Substitutions in a nanobody modelled against a Bola-like protein

The target is a Bola-like protein from an unclassified Coemansia: MSSLPDDIKLKAEAEFPGCQVFLDDISGGCGAMYRVTLVWDGFEGMNRLKKHQRVNAAFKAEIAKMHAFEQKTFTKAQYEEELAKTATNPEETQ

The starting nanobody, numbered sequentially along the chain rather than by an antibody scheme, is: QVQLQESGGGLVQAGGSLRLSCAASERLSDFQSMGWFRQGPGKEREFAAAIIIGVGTTYYADSVKGRFTISRDNDKNTVYLQMNSLKPDDTAVYYCAAIAGPNLRFRLEPSEFDYWGQGTQVTVSS

Co-folded model of the target and the binder:
């Protein structure tokens, strides 16, 4: 029986070719609750709703097994910009 | 279990060069970021260089900028630190470190890094 994290990673590679995918267990041990973070230039030109719909469609079967699902989606440029904010601002250590 | 293993340290004269390697037990794309820290005699561990794996952007401490270059080879699951124009003050144990991510925070401080190698000694003689 494959694990839910393994299934998500396989589906991400198939549905978002060339993406970088991260998976966080956000359940605190209570159940299957995950956050998926995707870095993929195929999101270029999509607004937040279109990205949300695209990701939900890709992981439909996996989401059905979860108690909660969160997503964060980035192009490579957006991902770099987000990380760079903290690399140059040590006051956000809290 | 993620493992990071450094190699390439040694004794070198001032002005010389060394290349450090850090082999990861996982694909580099499993990490948000990787970097090098160093700890000199009687000093605290300090940031030297880092790279955001997914995009390739690099960061350097002011003390090494222009002399050190971090790079990666995704096919070999390895990150490198090319150290040129070495000075006695560069003498330290050099540690490879990785952020598993994604906390969407990329602070250049030891407490933000999830995995650490055992370190490799670099000694620069005058």

All structures and binding outcomes described here come from computation, and none has been measured.

The first variant changes R to G at position 105 in CDR3, where the arginine packs against target T86. Predicted affinity is lower, and the starting design remains the parent sequence. The glycine only grazes T86, and neighbouring binder F106 loses its main-chain hydrogen bond with target A87. Glycine removes a side chain and adds flexibility, which may loosen this part of the loop.

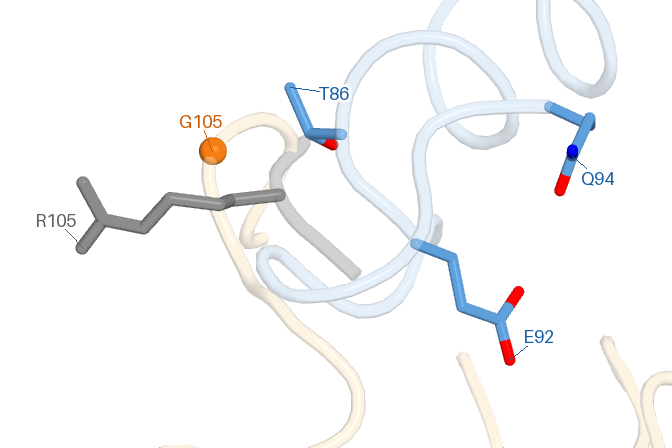
R to G at position 105 beside target T86, with the old side chain in gray, the new residue in orange and target residues in blue. Each close-up shows one of several predicted models, with close polar atoms joined by dashes; some don't hold up in repeat predictions, and the text doesn't count them.

The next variant combines R to Y at position 107 with L to I at position 108. In the parent sequence, R107 brushes target T86 and N89, and L108 brushes target A87. Predicted affinity is about the same, so neither substitution is kept. Y107 packs on T86 and I108 on target T88 and P90, but binder F106 loses its packing on target L83 and its main-chain bond with A87. The gains and losses may cancel.

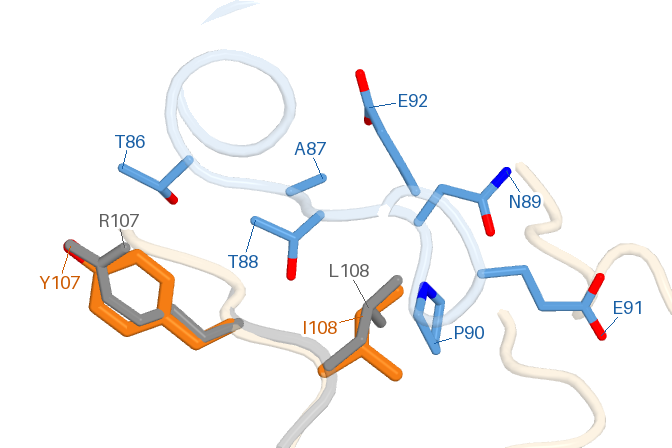
R to Y at position 107 and L to I at position 108, with target T86 through E92.

A to R at position 100 is paired with E to S at position 112, both in CDR3. Binder A100 lies at the edge of target F22, and E112 has no stable target contact. The pair gives higher predicted affinity and becomes the parent sequence. Neither new residue adds a direct contact, although binder L108 now packs on target A87 and N89 while P102, R105 and F106 each lose some packing. A shift in the loop, or a more positive charge facing a rather acidic site, could be responsible. Neither substitution can be credited alone.

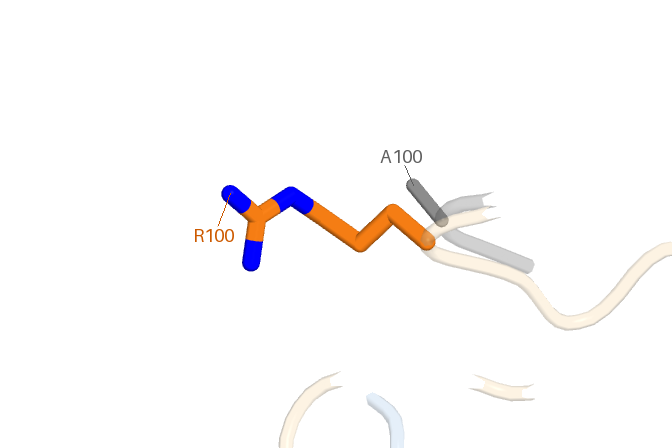
A to R at position 100, with no target residue near enough to show.

Q to F at position 32 in CDR1 is combined with G to T at position 101 in CDR3. Binder Q32 packs on target F22 and L83, while G101 sits lightly against target F22 and D24. Predicted affinity is much lower, and the variant is discarded. The complex cannot be modelled with confidence, so no new contacts can be assigned. Both side chains grow near F22, making crowding a possible cause.

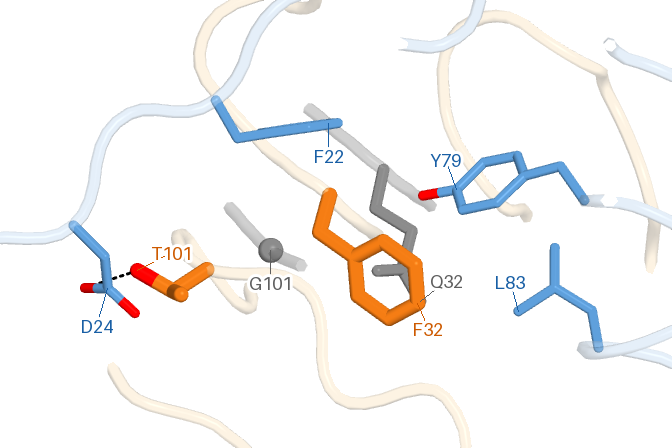
Q to F at position 32 and G to T at position 101, with target F22, D24, Y79 and L83.

Another variant carries V to T at position 55 in CDR2 and P to L at position 102 in CDR3. The valine packs on target K76, and the proline on target F22 and D24. There is little change in predicted affinity, and the parent sequence stays. L102 reaches target F22, T37 and Y79, whereas T55 only skims K76, Y79 and E80, and binder L104 leaves target F74. Wider hydrophobic contact at one position may offset looser packing elsewhere.

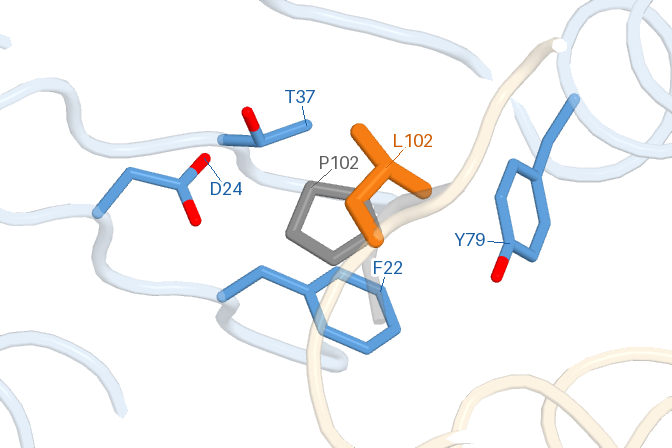
P to L at position 102, with target F22, D24, T37 and Y79.

F to Y at position 31 is tested with R to F at position 100. Binder F31 forms a hydrogen bond to target Q20 through its backbone, and R100 has marginal contact with target F22. Predicted affinity is far lower, and both are dropped. Y31 keeps the Q20 bond, F100 has no lasting target contact, and binder L108 loses a main-chain bond with target T88. The direct contacts explain little, so the effect may arise through loop shape or charge.

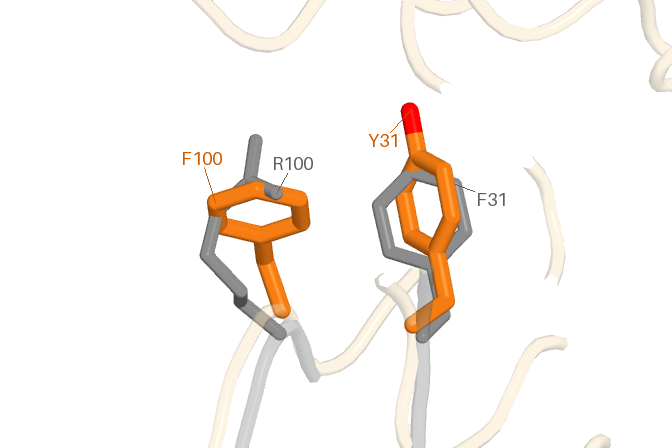
F to Y at position 31 and R to F at position 100, with no target residue in range.

Y to Q at position 59 in CDR2 accompanies G to L at position 101. The tyrosine packs on target A87, and the glycine is just in reach of target F22 and D24. This variant has much lower predicted affinity and is not retained. Q59 merely brushes target T88, and L101 presses a nonpolar side chain against acidic D24. Binder Q32 leaves F22, and L108 loses its bond with T88 and its packing on target N89. Either the missing ring or the added bulk could unsettle the interface.

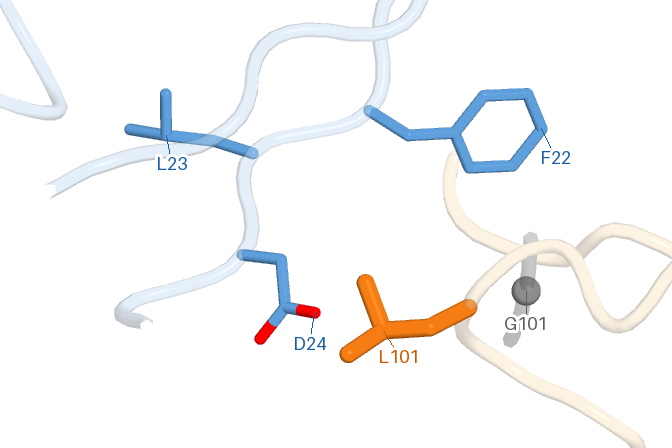
G to L at position 101, with target F22, L23 and D24.

V to A at position 55 shortens the binder side chain that packs on target K76. Predicted affinity is much lower, so valine stays. The alanine contacts target E80 instead, and binder L104 loses target F74; a new hydrogen bond from binder Q32 to target Y79 does not compensate. Together with the threonine variant, this suggests that a branched side chain of about valine's size fills the space beside K76 better than a methyl group.

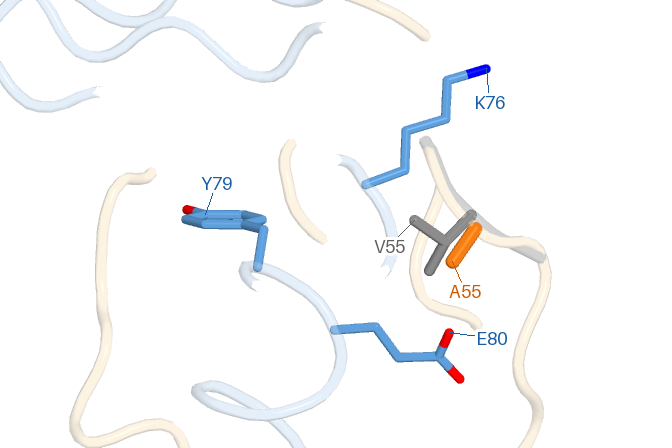
V to A at position 55, with target K76, Y79 and E80.

Q to N at position 32 is joined by G to Y at position 54 in CDR2. Binder Q32 rests on target F22 and L83, and G54 makes only faint contact with target Q20 and K76. The result is far lower predicted affinity, and the parent sequence is unchanged. Y54 packs on target C19, Q20, V39 and K76 and hydrogen-bonds to the backbone of G18. N32 keeps F22 and bonds to target Y79 but no longer reaches L83, and binder F31 loses its Q20 bond. The shorter amide or the placement of the tyrosine may outweigh the added packing.

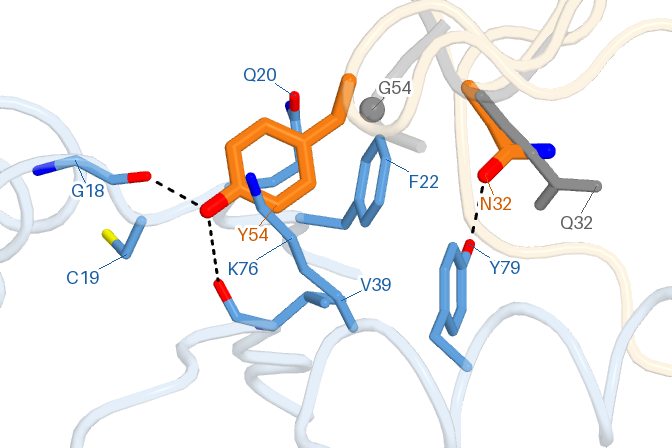
G to Y at position 54 and Q to N at position 32, with target G18, C19, Q20, F22, V39, K76 and Y79.

D to F at position 30 in CDR1 comes with F to L at position 106 in CDR3. In the parent sequence, D30 forms a salt bridge with target K9, while F106 packs on target A87 and uses its backbone to bond with T86 and A87. Predicted affinity is much lower, and neither is carried forward. L106 preserves those contacts and adds target L83, but F30 gives up the salt bridge and scarcely meets target F22. The lost charge pair is the more visible cause, though the lost aromatic ring at 106 may also matter.

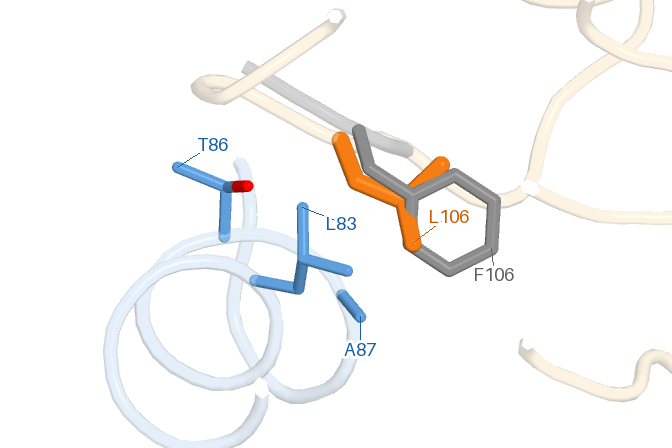
F to L at position 106, with target L83, T86 and A87.

G to F at position 54 replaces, on its own, the binder glycine lying loosely against target Q20 and K76. Predicted affinity is higher, and this variant becomes the parent sequence. The ring packs on target G18, C19, Q20, V39 and K76, while binder I52 gains target Y79 and F106 regains L83. It probably covers a patch that glycine leaves open, including the aliphatic parts of Q20 and K76. Tyrosine reaches the same patch, so that variant's deficit likely comes from its hydroxyl or the accompanying N32.

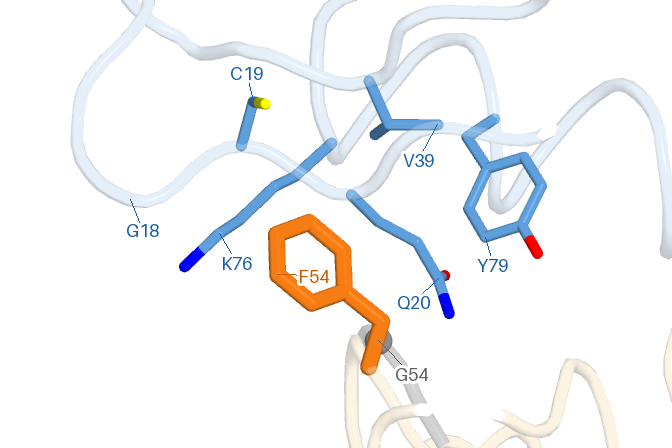
G to F at position 54, with target G18, C19, Q20, V39, K76 and Y79.

S to A at position 33 alters a CDR1 residue with no persistent target contact. Predicted affinity is essentially unchanged, and serine is kept. The alanine also stays clear of the target. Binder F31 loses its bond to target Q20, Q32 its packing on L83, and T57 its packing on E80, which suggests that these contacts can lapse at little cost.

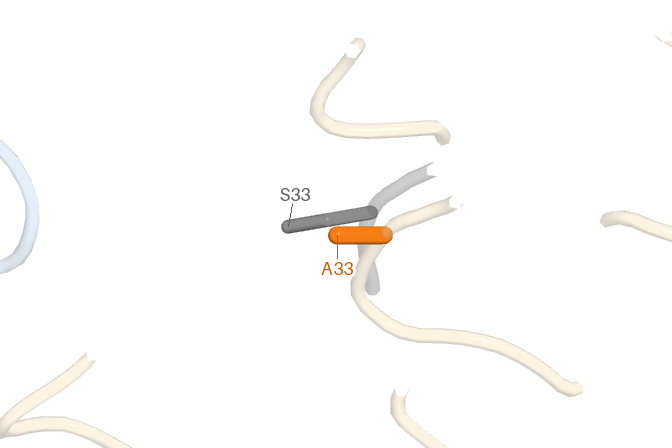
S to A at position 33, with no target residue close by.

R to A at position 100 is combined with L to P at position 108. Binder R100 grazes target F22, whereas L108 packs on target A87, T88 and N89 and shares a main-chain hydrogen bond with T88. Predicted affinity is far lower, and the pair is set aside. A100 has no stable contact, P108 retains only A87, and binder framework residue F47 leaves N89. Proline lacks a backbone NH and restricts the chain, which may prevent the pairing with T88, but the two substitutions are not separated here.

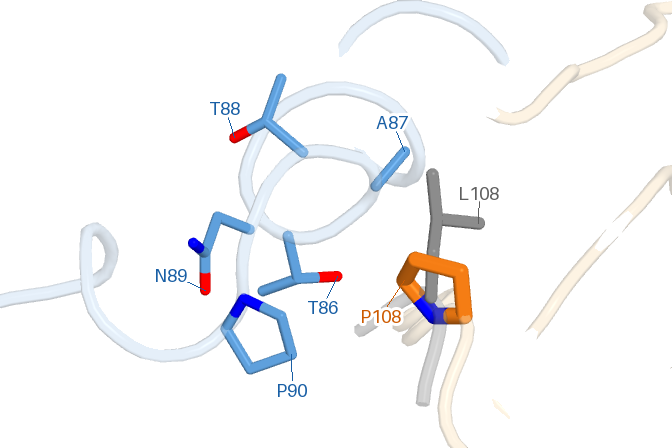
L to P at position 108, with target T86 through P90.

L to G at position 108 removes the binder side chain that lies along target A87, T88 and N89. Much lower predicted affinity follows, and leucine is retained. The glycine makes no lasting contact, and binder F47 again leaves N89. The T88 bond disappears even though glycine has a backbone NH, suggesting that side-chain packing holds the two main chains together.

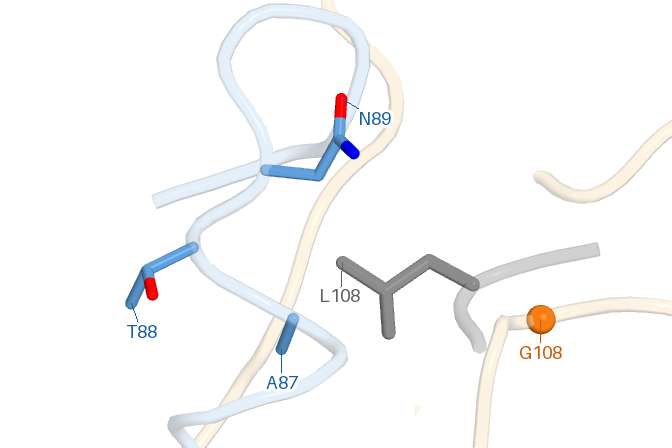
L to G at position 108, with target A87, T88 and N89.

R to K at position 107 is paired with L to D at position 108. Binder R107 lightly touches target T86 and T88, and L108 packs along A87 to N89 and bonds with T88. Predicted affinity is far lower, so the parent sequence stands. Neither new residue holds a target contact. Aspartate is costly to bury and probably suits this uncharged stretch poorly, although the lysine may contribute.

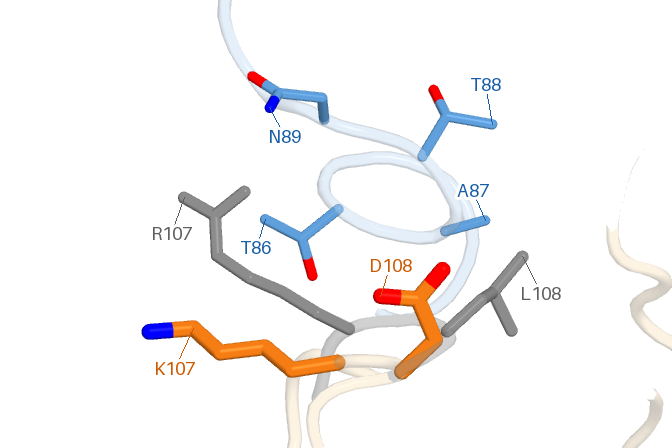
L to D at position 108 and R to K at position 107, with target T86 through N89.

S to T at position 29 changes a CDR1 residue whose backbone hydrogen-bonds to target Q20. Predicted affinity stays about level, and the substitution is not adopted. Threonine makes the same bond, as expected for a contact that does not use the side chain.

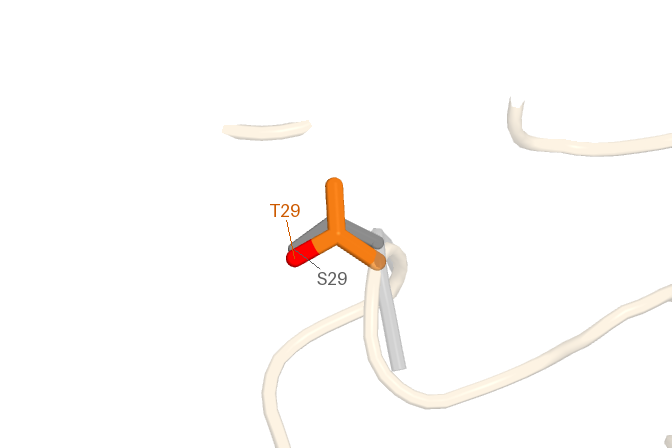
S to T at position 29, with no target residue drawn.

L to P at position 108 is next made alone, replacing the binder leucine that packs on target A87 to N89 and bonds with T88. Predicted affinity is much lower, and the variant is not kept. The proline packs only on T88, without the hydrogen bond, and binder F47 loses N89. Proline thus suffices for a large predicted loss, so the earlier pairing says little about alanine at position 100.

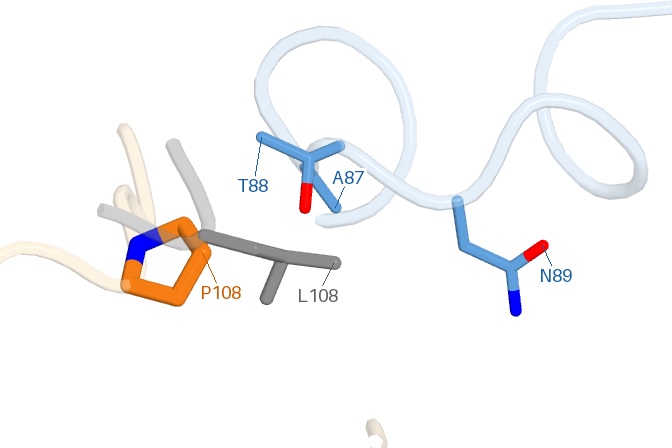
L to P at position 108, with target A87, T88 and N89.

G to N at position 101 is combined with P to K at position 102. Binder G101 skims target F22, and P102 packs on F22 and D24. The variant shows far lower predicted affinity and is discarded. N101 packs on F22 and hydrogen-bonds to D24, and binder N103 bonds to target R35. However, K102 has no stable contact, and binder Q32 and I52 leave target F22 and Y79, respectively. The new polar bonds apparently cannot replace close packing on the aromatic residues.

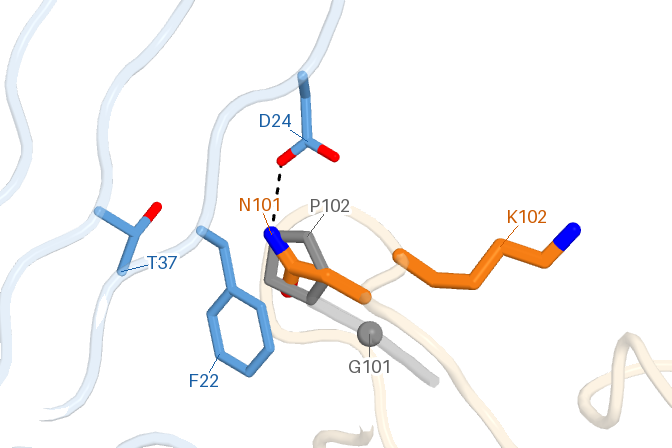
G to N at position 101 and P to K at position 102, with target F22, D24 and T37.

L to I at position 104 moves the branch point of a CDR3 side chain that packs on target F74 and Y79. Predicted affinity is lower, and leucine stays. The isoleucine keeps Y79 but trades F74 for target E82, and binder I52 loses Y79. Branching nearer the backbone probably fits less well against this aromatic pair.

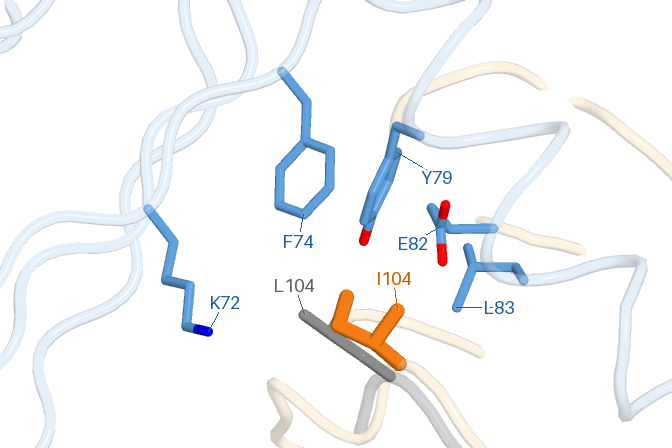
L to I at position 104, with target K72, F74, Y79, E82 and L83.

The best design carries A to R at position 100, E to S at position 112 and G to F at position 54. Its interface is modelled with confidence, and its predicted affinity is much higher than that of the starting nanobody. Its sequence is: QVQLQESGGGLVQAGGSLRLSCAASERLSDFQSMGWFRQGPGKEREFAAAIIIFVGTTYYADSVKGRFTISRDNDKNTVYLQMNSLKPDDTAVYYCAAIRGPNLRFRLEPSSFDYWGQGTQVTVSS

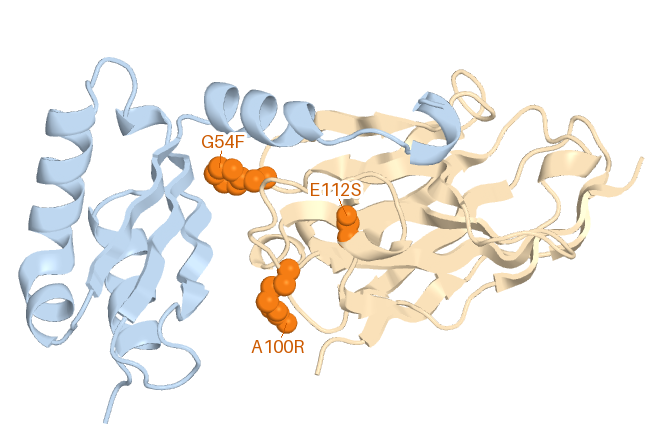
The final complex, with the target in pale blue, the binder in pale orange and the side chains that differ from the start as orange spheres.

Against this target, the predictions favor well-fitted hydrophobic side chains supported by main-chain hydrogen bonds. In CDR2, they favor phenylalanine at binder position 54, covering target G18 to Q20, V39 and K76, and valine at 55 against K76. In CDR3, they favor leucine at 104 against target F74 and Y79, and leucine at 108 along A87 to N89, with the backbone of 105, 106 and 108 bonding to target T86 through T88. They disfavor alanine at 55, isoleucine at 104, glycine at 105, and glycine or proline at 108.

Paired substitutions give less certain support for keeping binder D30, Q32, Y59, G101 and F106, for R100 together with S112, and for avoiding lysine at 102 and aspartate at 108. Every variant that enlarges G101 beside target F22 and D24 has much lower predicted affinity, though each also carries another substitution. Conservative changes at binder positions 29 and 33 appear neutral, and extra hydrogen bonds are not expected to make up for lost packing.